Side-chain changes in a nanobody directed at a Bro-N domain-containing protein

The target was a Bro-N domain-containing protein from Bacillales: MKTIIRISDVLFKKYGYYVPISEIGYESHEFYAEEIDEALVPKYVIEHLAEPITTESASYTDANGDYYLVMHIETGEVEPYEVWMINDEIIPNFTEMGE

The starting binder was a nanobody, numbered sequentially along its chain: QVQLVESGGGLVQPGGSLRLSCAASGFQIPVYAMGWFRQDPGKEREFVAALSGFATKTAYADSVKGRFTISRDNAKNTLYLQMNNPKPEDTAVYYCARRDGWRLSTDSSDYDYWGQGTQVTVSS

The predicted pose of the binder on its target:
């Protein structure tokens, strides 16, 4: 749910996209820490979390065929750990680019 | 319903090329580790290639390194295996598989969903 709002808000702010909820792909999952690659999520983020670890993701493909995905890993903090992937590349600080 | 449907198999000459496709439905492929395995009749399923979730890692069997490339197109929800310079020993049924996790594995027992396979035959 939070990722649906997050991807919609970010794409509107960056590109002016008005993305209908019906076009957002949404999944929620529970993973064990051994399943999470530290190249994606640093160990310090997940090493103290109760297992299974809750994640959710939202995705959207625009009219040009570009694919956007945001994932949240629930940490118990106010802000979840956030990962962005555009097409097939993890983009650190995606929301800060072009600001 | 999670489904994986392989296609693109067939007859190929040594030194040629072939691209296998795995159309996924019922899930978004970037989140999960996915892989290609192959099997000859009467033999155990053999690891070929895998991608981790979010494609942060790749792995290849030693026998295919430098010749085969695993990739995906997230917008089309499709995984690929590009087979360059195939050899007669690459003849097999090729299977696409998905793990219920991000971390890739070379062990077929760690994969939870399987396609029905596509035959690749490399002429001798």
């Amino acid at each position: 749910m939070k990722t649906i709002i997050r991807i919609s808000d970010v794409l509107f702010k960056k590109y002016g996209y008005y993305v209908p909820i019906s076009e957002i792909g949404y999944e929620s999952h529970e993973f064990y820490a051994e399943e999470i690659d530290e190249a994606l999520v640093p160990k310090y983020v997940i090493e103290h979390l109760a297992e299974p670890i809750t994640t959710e993701s939202a995705s959207y493909t625009d009219a040009n065929g570009d694919y956007y995905l945001v994932m949240h890993i629930e940490t118990g903090e106010v802000e979840p750990y956030e990962v962005w992937m555009i097409n097939d590349e993890i983009i650190p600080n995606f929301t800060e680019m072009g600001e | 319903q999670v489904q994986l449907v392989e296609s693109g198999g067939g007859l190929v000459q040594p030194g040629g090329s072939l691209r296998l496709s795995c159309a996924a439905s019922g899930f978004q492929i970037p989140v999960y580790a996915m892989g290609w395995f192959r099997q000859d009749p009467g033999k155990e399923r053999e690891f070929v290639a895998a991608l981790s979730g979010f494609a942060t890692k790749t792995a290849y069997a030693d026998s295919v390194k430098g010749r085969f490339t695993i990739s995906r197109d997230n917008a089309k929800n499709t995984l690929y295996l590009q087979m360059n310079n195939p050899k007669p020993e690459d003849t097999a049924v090729y299977y696409c598989a998905r793990r219920d996790g991000w971390r890739l594995s070379t062990d077929s027992s760690d994969y939870d969903y399987w396609g029905q396979g596509t035959q690749v035959t490399v002429s001798s």

All structures and binding effects described here were predicted, and none was measured.

The first mutant carried Gln28→Asn in CDR1, where the glutamine had rested against target Glu27 and made a backbone hydrogen bond to it. Predicted binding was improved, and the mutant became the working design. Asn28 kept those contacts, touched target Leu69 and hydrogen-bonded to Ser57, Ser59 and the Gly25 backbone. The shorter side chain probably placed its amide closer to these polar partners.

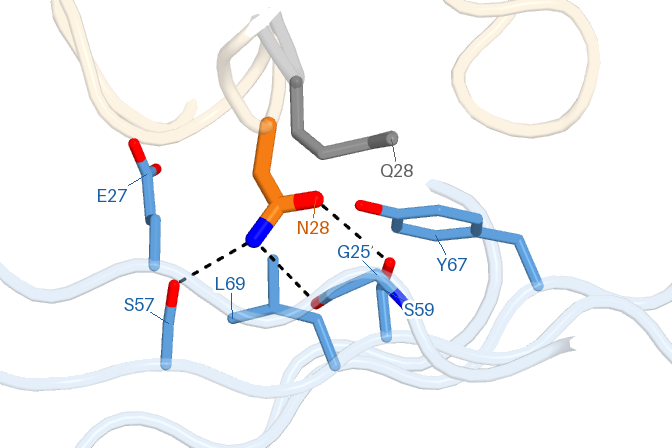
Gln28→Asn is shown with the old side chain in gray, the new one in orange, and target residues including Gly25, Glu27, Ser57 and Ser59 in blue. Each close-up shows one of several predicted models, with close polar atoms joined by dashes; the text follows the consensus of the predictions, so the two can differ.

Val31→Phe replaced a CDR1 valine that touched target Met71. The mutant ranked far lower than the working design and was dropped. The ring lay against target residues Gly25 to Glu27, Ser57 to Ser59 and Leu69, but the binder shifted and its Asn28 lost the bonds to Gly25 and Ser57. Making room for the ring apparently disturbed the neighboring contacts.

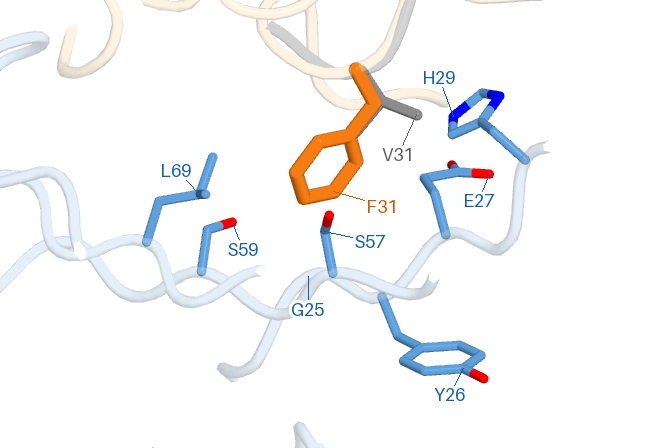
Val31→Phe is shown near target Tyr26, Glu27, Ser57 and Leu69, with the old binder laid onto the new pose.

Tyr32→Gln removed a CDR1 ring that contacted target Glu27, His29 and Phe31, with hydrogen bonds to the first two. The predicted effect was strongly negative, so tyrosine stayed. Glutamine reached only target Phe31, suggesting that a flexible amide could not replace the flat ring against His29.

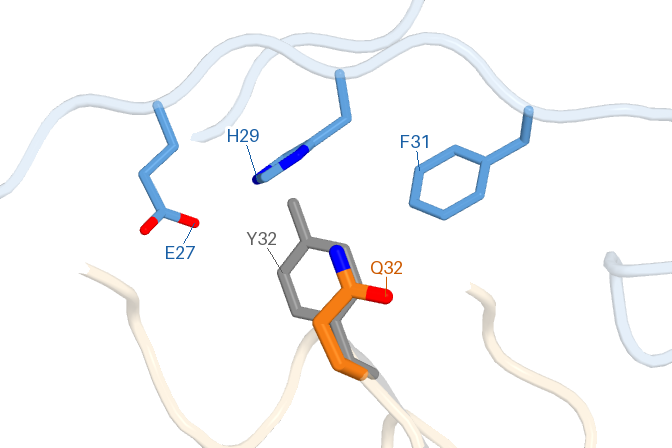
Tyr32→Gln is shown with target Glu27, His29 and Phe31.

In CDR3, Trp102→Leu exchanged a large side chain lodged among target Phe31, Ile36, Leu40, Val41 and Met71. The mutant came out far ahead in the prediction and became the working design. Leucine retained only the contact with target Phe31 and the backbone hydrogen bond with Glu35. Elsewhere, binder Arg99 gained a salt bridge to Glu35, and binder Thr56 met target Ala39. A smaller hydrophobic residue may have let the binder settle more comfortably, although the contacts alone did not explain so large a gain.

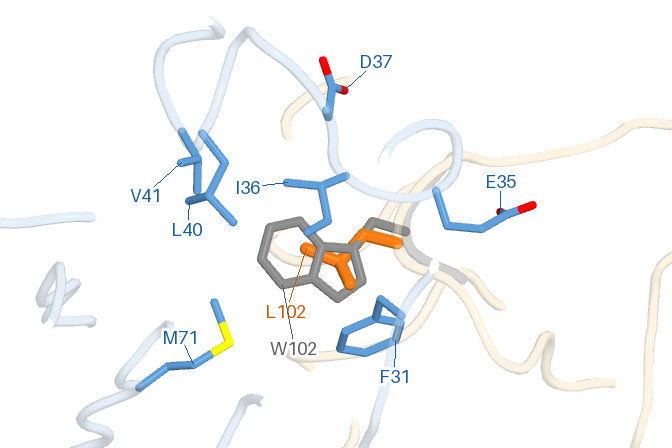
Trp102→Leu is shown with target Phe31, Glu35, Ile36, Leu40, Val41 and Met71.

Thr56→Asn altered a CDR2 residue that hydrogen-bonded to target Asp37 and touched Ala39. Predicted binding was essentially unchanged, and the change was not kept. Asparagine found no lasting partner on the target, which implied that the threonine's contacts contributed little.

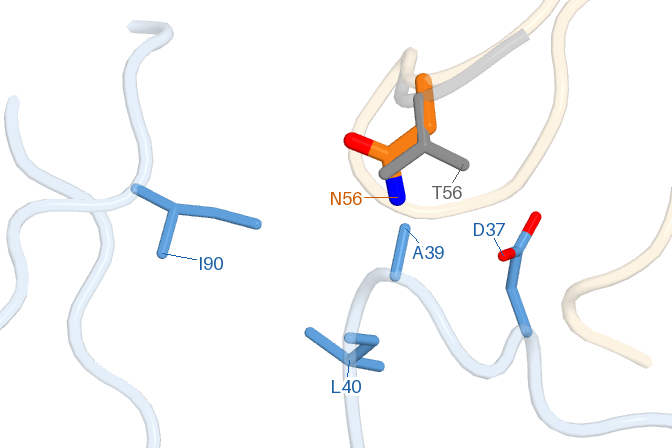
Thr56→Asn is shown with target Asp37, Ala39 and Leu40.

Ser52→Tyr enlarged a CDR2 residue that only grazed target Asp37. The mutant was expected to be a weaker binder and was set aside. Tyrosine pressed against Asp37, and no lost contact accounted for the result. Covering a charged carboxylate with a bulky ring may have cost it favorable contact with water.

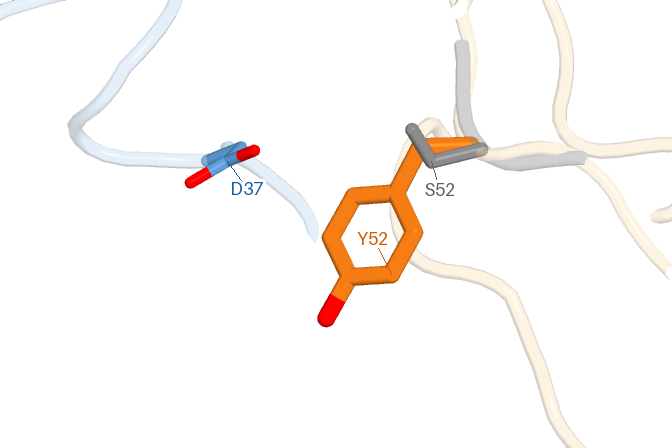
Ser52→Tyr is shown beside target Asp37.

Tyr32→Phe removed the hydroxyl from the tyrosine that hydrogen-bonded to target Glu27 and His29. The mutant ranked about level with the working design, which was retained. Phenylalanine lost both bonds but still lay against target His29 and Phe31. Set beside the glutamine result, this pointed to the ring as the useful part of the residue.

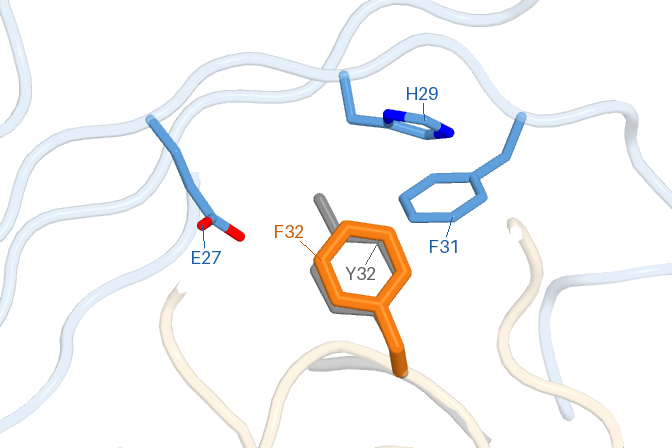
Tyr32→Phe is shown with target Glu27, His29 and Phe31.

Val31→Phe was then tried in the design containing Leu102, where the valine touched target Phe31. The predicted effect was positive, and the change was carried forward. The new ring contacted target Glu27, His29, Ser57 and Leu69. Binder Asn28 again lost hydrogen bonds, but the pose held, and CDR2 gained contacts with target Asp37 and Leu40. The two tests of this change differed only at binder position 102, so removing the tryptophan had probably allowed the interface to accept a ring at position 31.

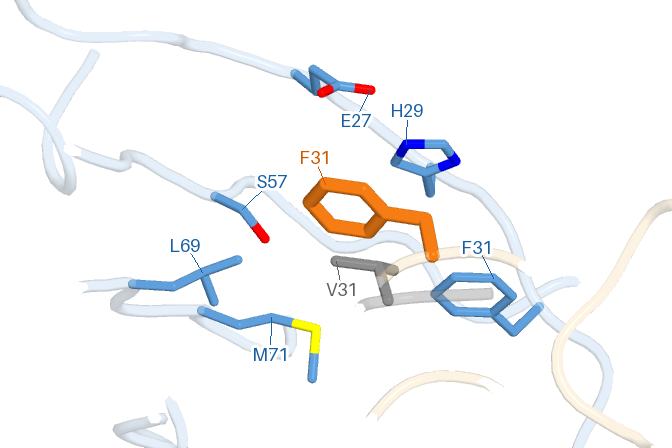
Binder Val31→Phe is shown with target Glu27, His29, Phe31, Ser57 and Leu69.

Tyr32→Phe was repeated in this new working design, in which the tyrosine touched only target His29. Predicted binding was again about the same, and tyrosine was kept. Phenylalanine preserved that contact, consistent with a dispensable hydroxyl.

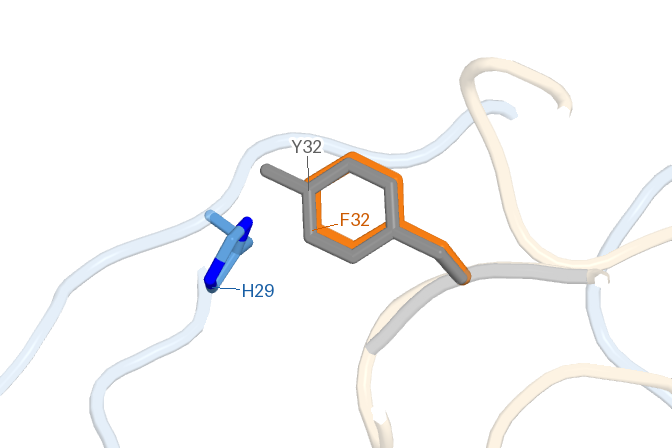
Tyr32→Phe is shown beside target His29.

Phe54→Ile changed a CDR2 residue seated in a hydrophobic patch of target Leu40, Leu69, Met71, Met85 and Ile90. Predicted binding was greatly reduced, and the mutant was discarded. Isoleucine reached only Leu40 and Met85, the pose moved, and binder Pro30, Thr56 and Arg72 lost packing contacts. The smaller, branched side chain seemed unable to span the patch and hold the binder in place.

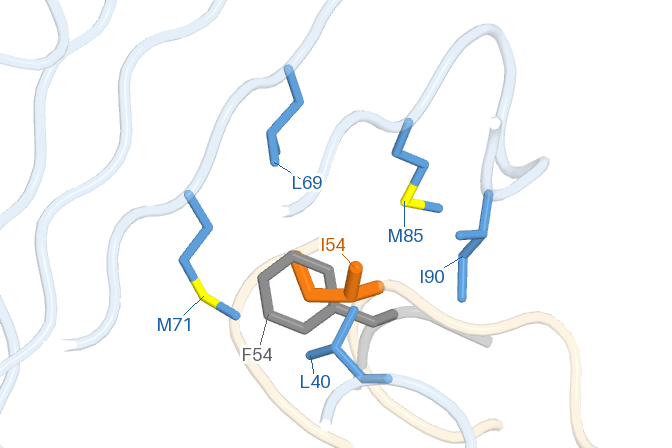
Phe54→Ile is shown with target Leu40, Leu69, Met71, Met85 and Ile90.

Phe31→Trp enlarged the binder ring lying against target Glu27, His29, Ser57 and Leu69. The mutant came out behind in the prediction and was not adopted. Tryptophan left Leu69, reached target Phe31, Thr55 and Met71, and hydrogen-bonded to Ser57. However, binder Phe54 parted from target Ile90, and binder Leu102 lost its backbone bond to Glu35. The extra bulk probably gained local contacts at the expense of the other loops.

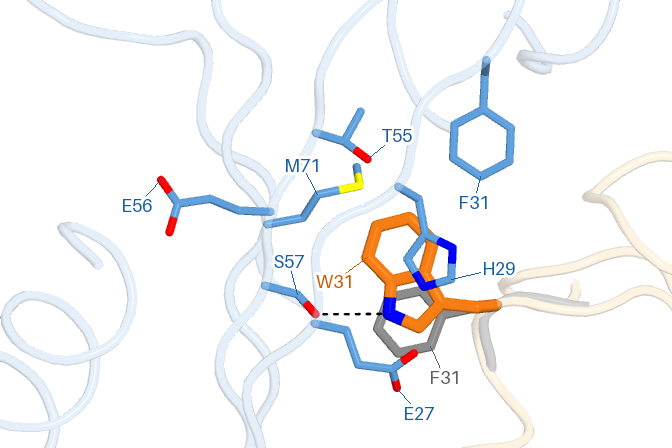
Binder Phe31→Trp is shown with target Glu27, His29, Phe31, Thr55, Ser57 and Met71.

Lys57→Arg exchanged a basic CDR2 residue resting on target Asp37. The predicted effect was neutral, and lysine remained. Arginine formed a salt bridge with Asp37 while binder Thr56 lost its hydrogen bond to it, so one polar interaction may simply have replaced another.

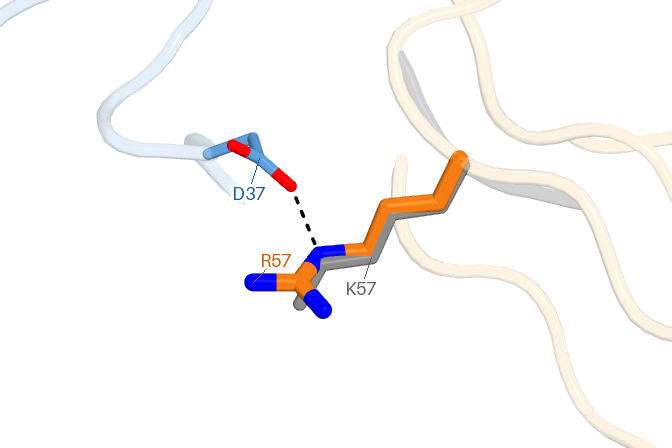
Lys57→Arg is shown beside target Asp37.

Arg103→Ser shortened a CDR3 residue lying along target Glu35. The mutant ranked about the same and was not taken further. Serine only brushed target Glu34 and Glu35, suggesting that neither length nor positive charge mattered much here, despite the acidic neighbors.

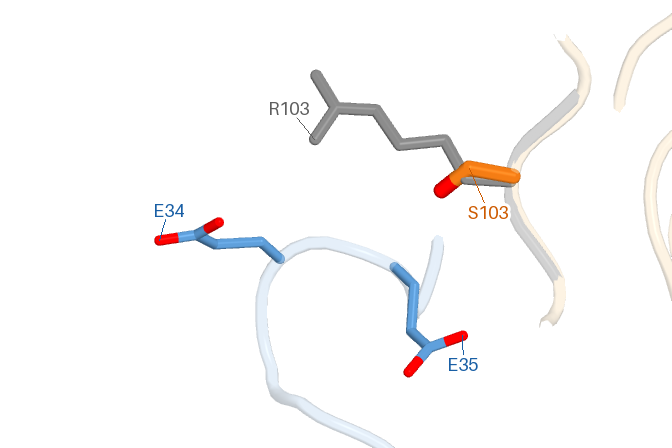
Arg103→Ser is shown with target Glu34 and Glu35.

Thr56→Tyr replaced the threonine that now hydrogen-bonded to target Asp37 and also touched Ala39 and Leu40. Predicted binding was reduced, so threonine stayed. Tyrosine contacted Asp37 and bonded to the target's Glu35 backbone, but binder Phe54, Lys57 and Leu102 lost contact with Ile90, Asp37 and Ile36, respectively. Since asparagine had been tolerated, crowding was a likelier cause than the loss of the threonine's contacts.

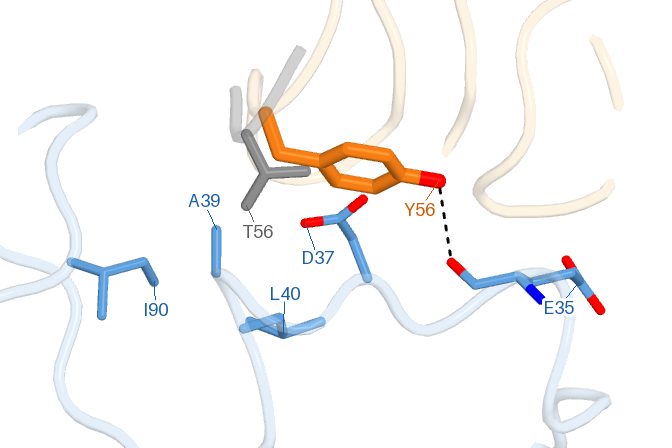
Thr56→Tyr is shown with target Glu35, Asp37, Ala39 and Leu40.

Leu102→Asn put a polar residue of similar size where leucine touched target Phe31, Glu35 and Ile36. The mutant was expected to be a much weaker binder and was dropped. Asparagine still touched Ile36 and bonded to the backbones of target Glu35 and Asp37, but it lost target Phe31, and the binder shifted, rearranging its CDR1 contacts. The site appeared to need nonpolar character as well as moderate size.

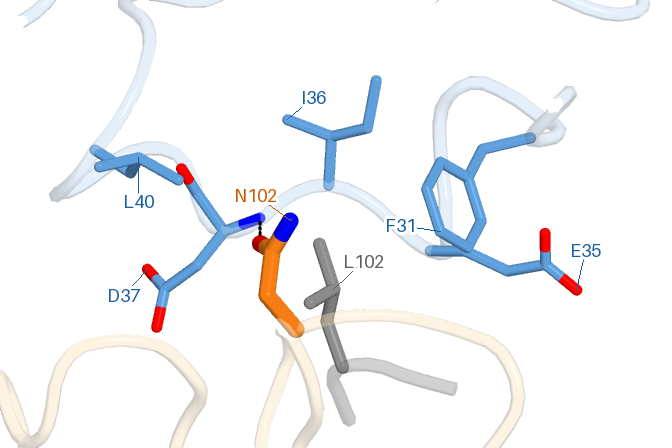
Leu102→Asn is shown with target Phe31, Glu35, Ile36 and Asp37.

Tyr32→Arg replaced the ring lying on target His29 with a charged chain. The mutant ranked far lower, and tyrosine was retained. Arginine formed a salt bridge with target Glu27 but gave up His29. As with glutamine, the likely cost was the loss of aromatic packing, which the charge pair did not repay.

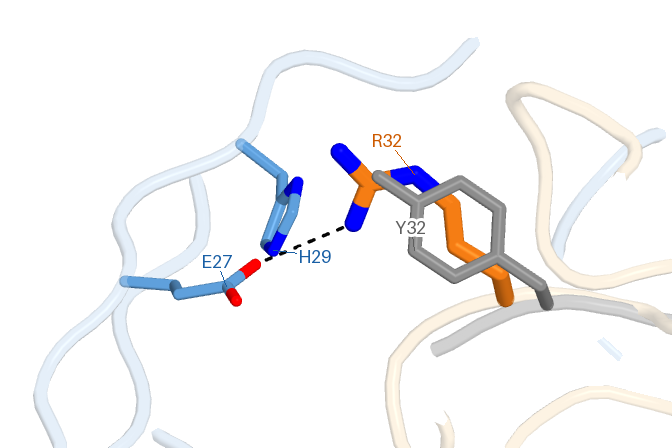
Tyr32→Arg is shown with target Glu27 and His29.

Phe54→Leu changed the residue spanning target Leu40, Leu69, Met71, Met85 and Ile90. The predicted effect was negative, and phenylalanine stayed. Leucine held Leu40, Met71 and Met85 but missed Leu69 and Ile90. It covered more of the patch than isoleucine had and cost less, supporting the inference that coverage mattered here.

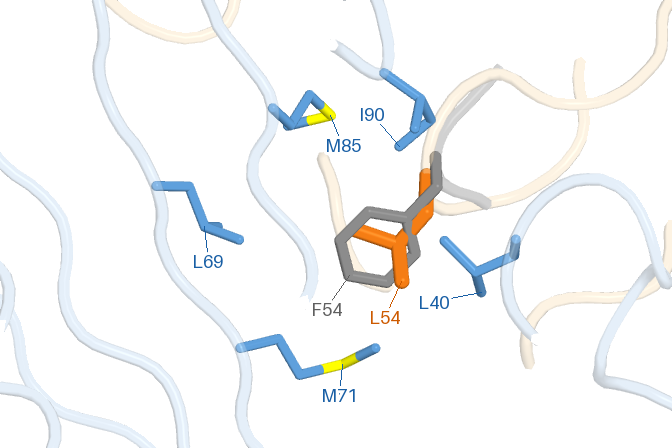
Phe54→Leu is shown with target Leu40, Leu69, Met71, Met85 and Ile90.

The best design overall was therefore Gln28→Asn + Val31→Phe + Trp102→Leu. It came out far ahead of the starting nanobody in the prediction, and its interface was modelled with confidence.

Its sequence was: QVQLVESGGGLVQPGGSLRLSCAASGFNIPFYAMGWFRQDPGKEREFVAALSGFATKTAYADSVKGRFTISRDNAKNTLYLQMNNPKPEDTAVYYCARRDGLRLSTDSSDYDYWGQGTQVTVSS

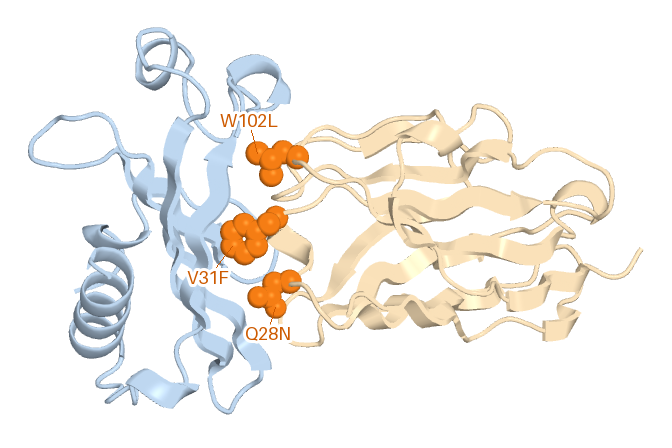
The final complex is shown with the target in pale blue, the binder in pale orange, and the side chains that differ from the start as orange spheres.

Taken together, the predictions favored a binder whose interface was carried by well-fitted aromatic and nonpolar side chains in all three loops. Position 54 did best with phenylalanine spanning the target's hydrophobic patch around Leu40, Met71 and Met85, and position 32 needed a tyrosine or phenylalanine ring against target His29. Position 102 preferred leucine against target Phe31 and Ile36, with its backbone bonded to Glu35. Phenylalanine at binder position 31 helped only once that leucine was present. Asparagine was favored at position 28, beside target Glu27, although several of its initial hydrogen bonds did not persist. Binder Pro30 and the framework residues Arg72 and Asn74 also contacted the target, around Tyr67, Met85 and Asp88, but were never varied.

The predictions disfavored tryptophan at binder positions 31 and 102, tyrosine at 52 and 56, smaller aliphatic residues at 54, glutamine or arginine at 32, and asparagine at 102. They were indifferent to the polar exchanges at 56, 57 and 103. Although the site was rich in acidic residues, an added salt bridge or hydrogen bond did not improve predicted binding when it came at the expense of the main packing contacts.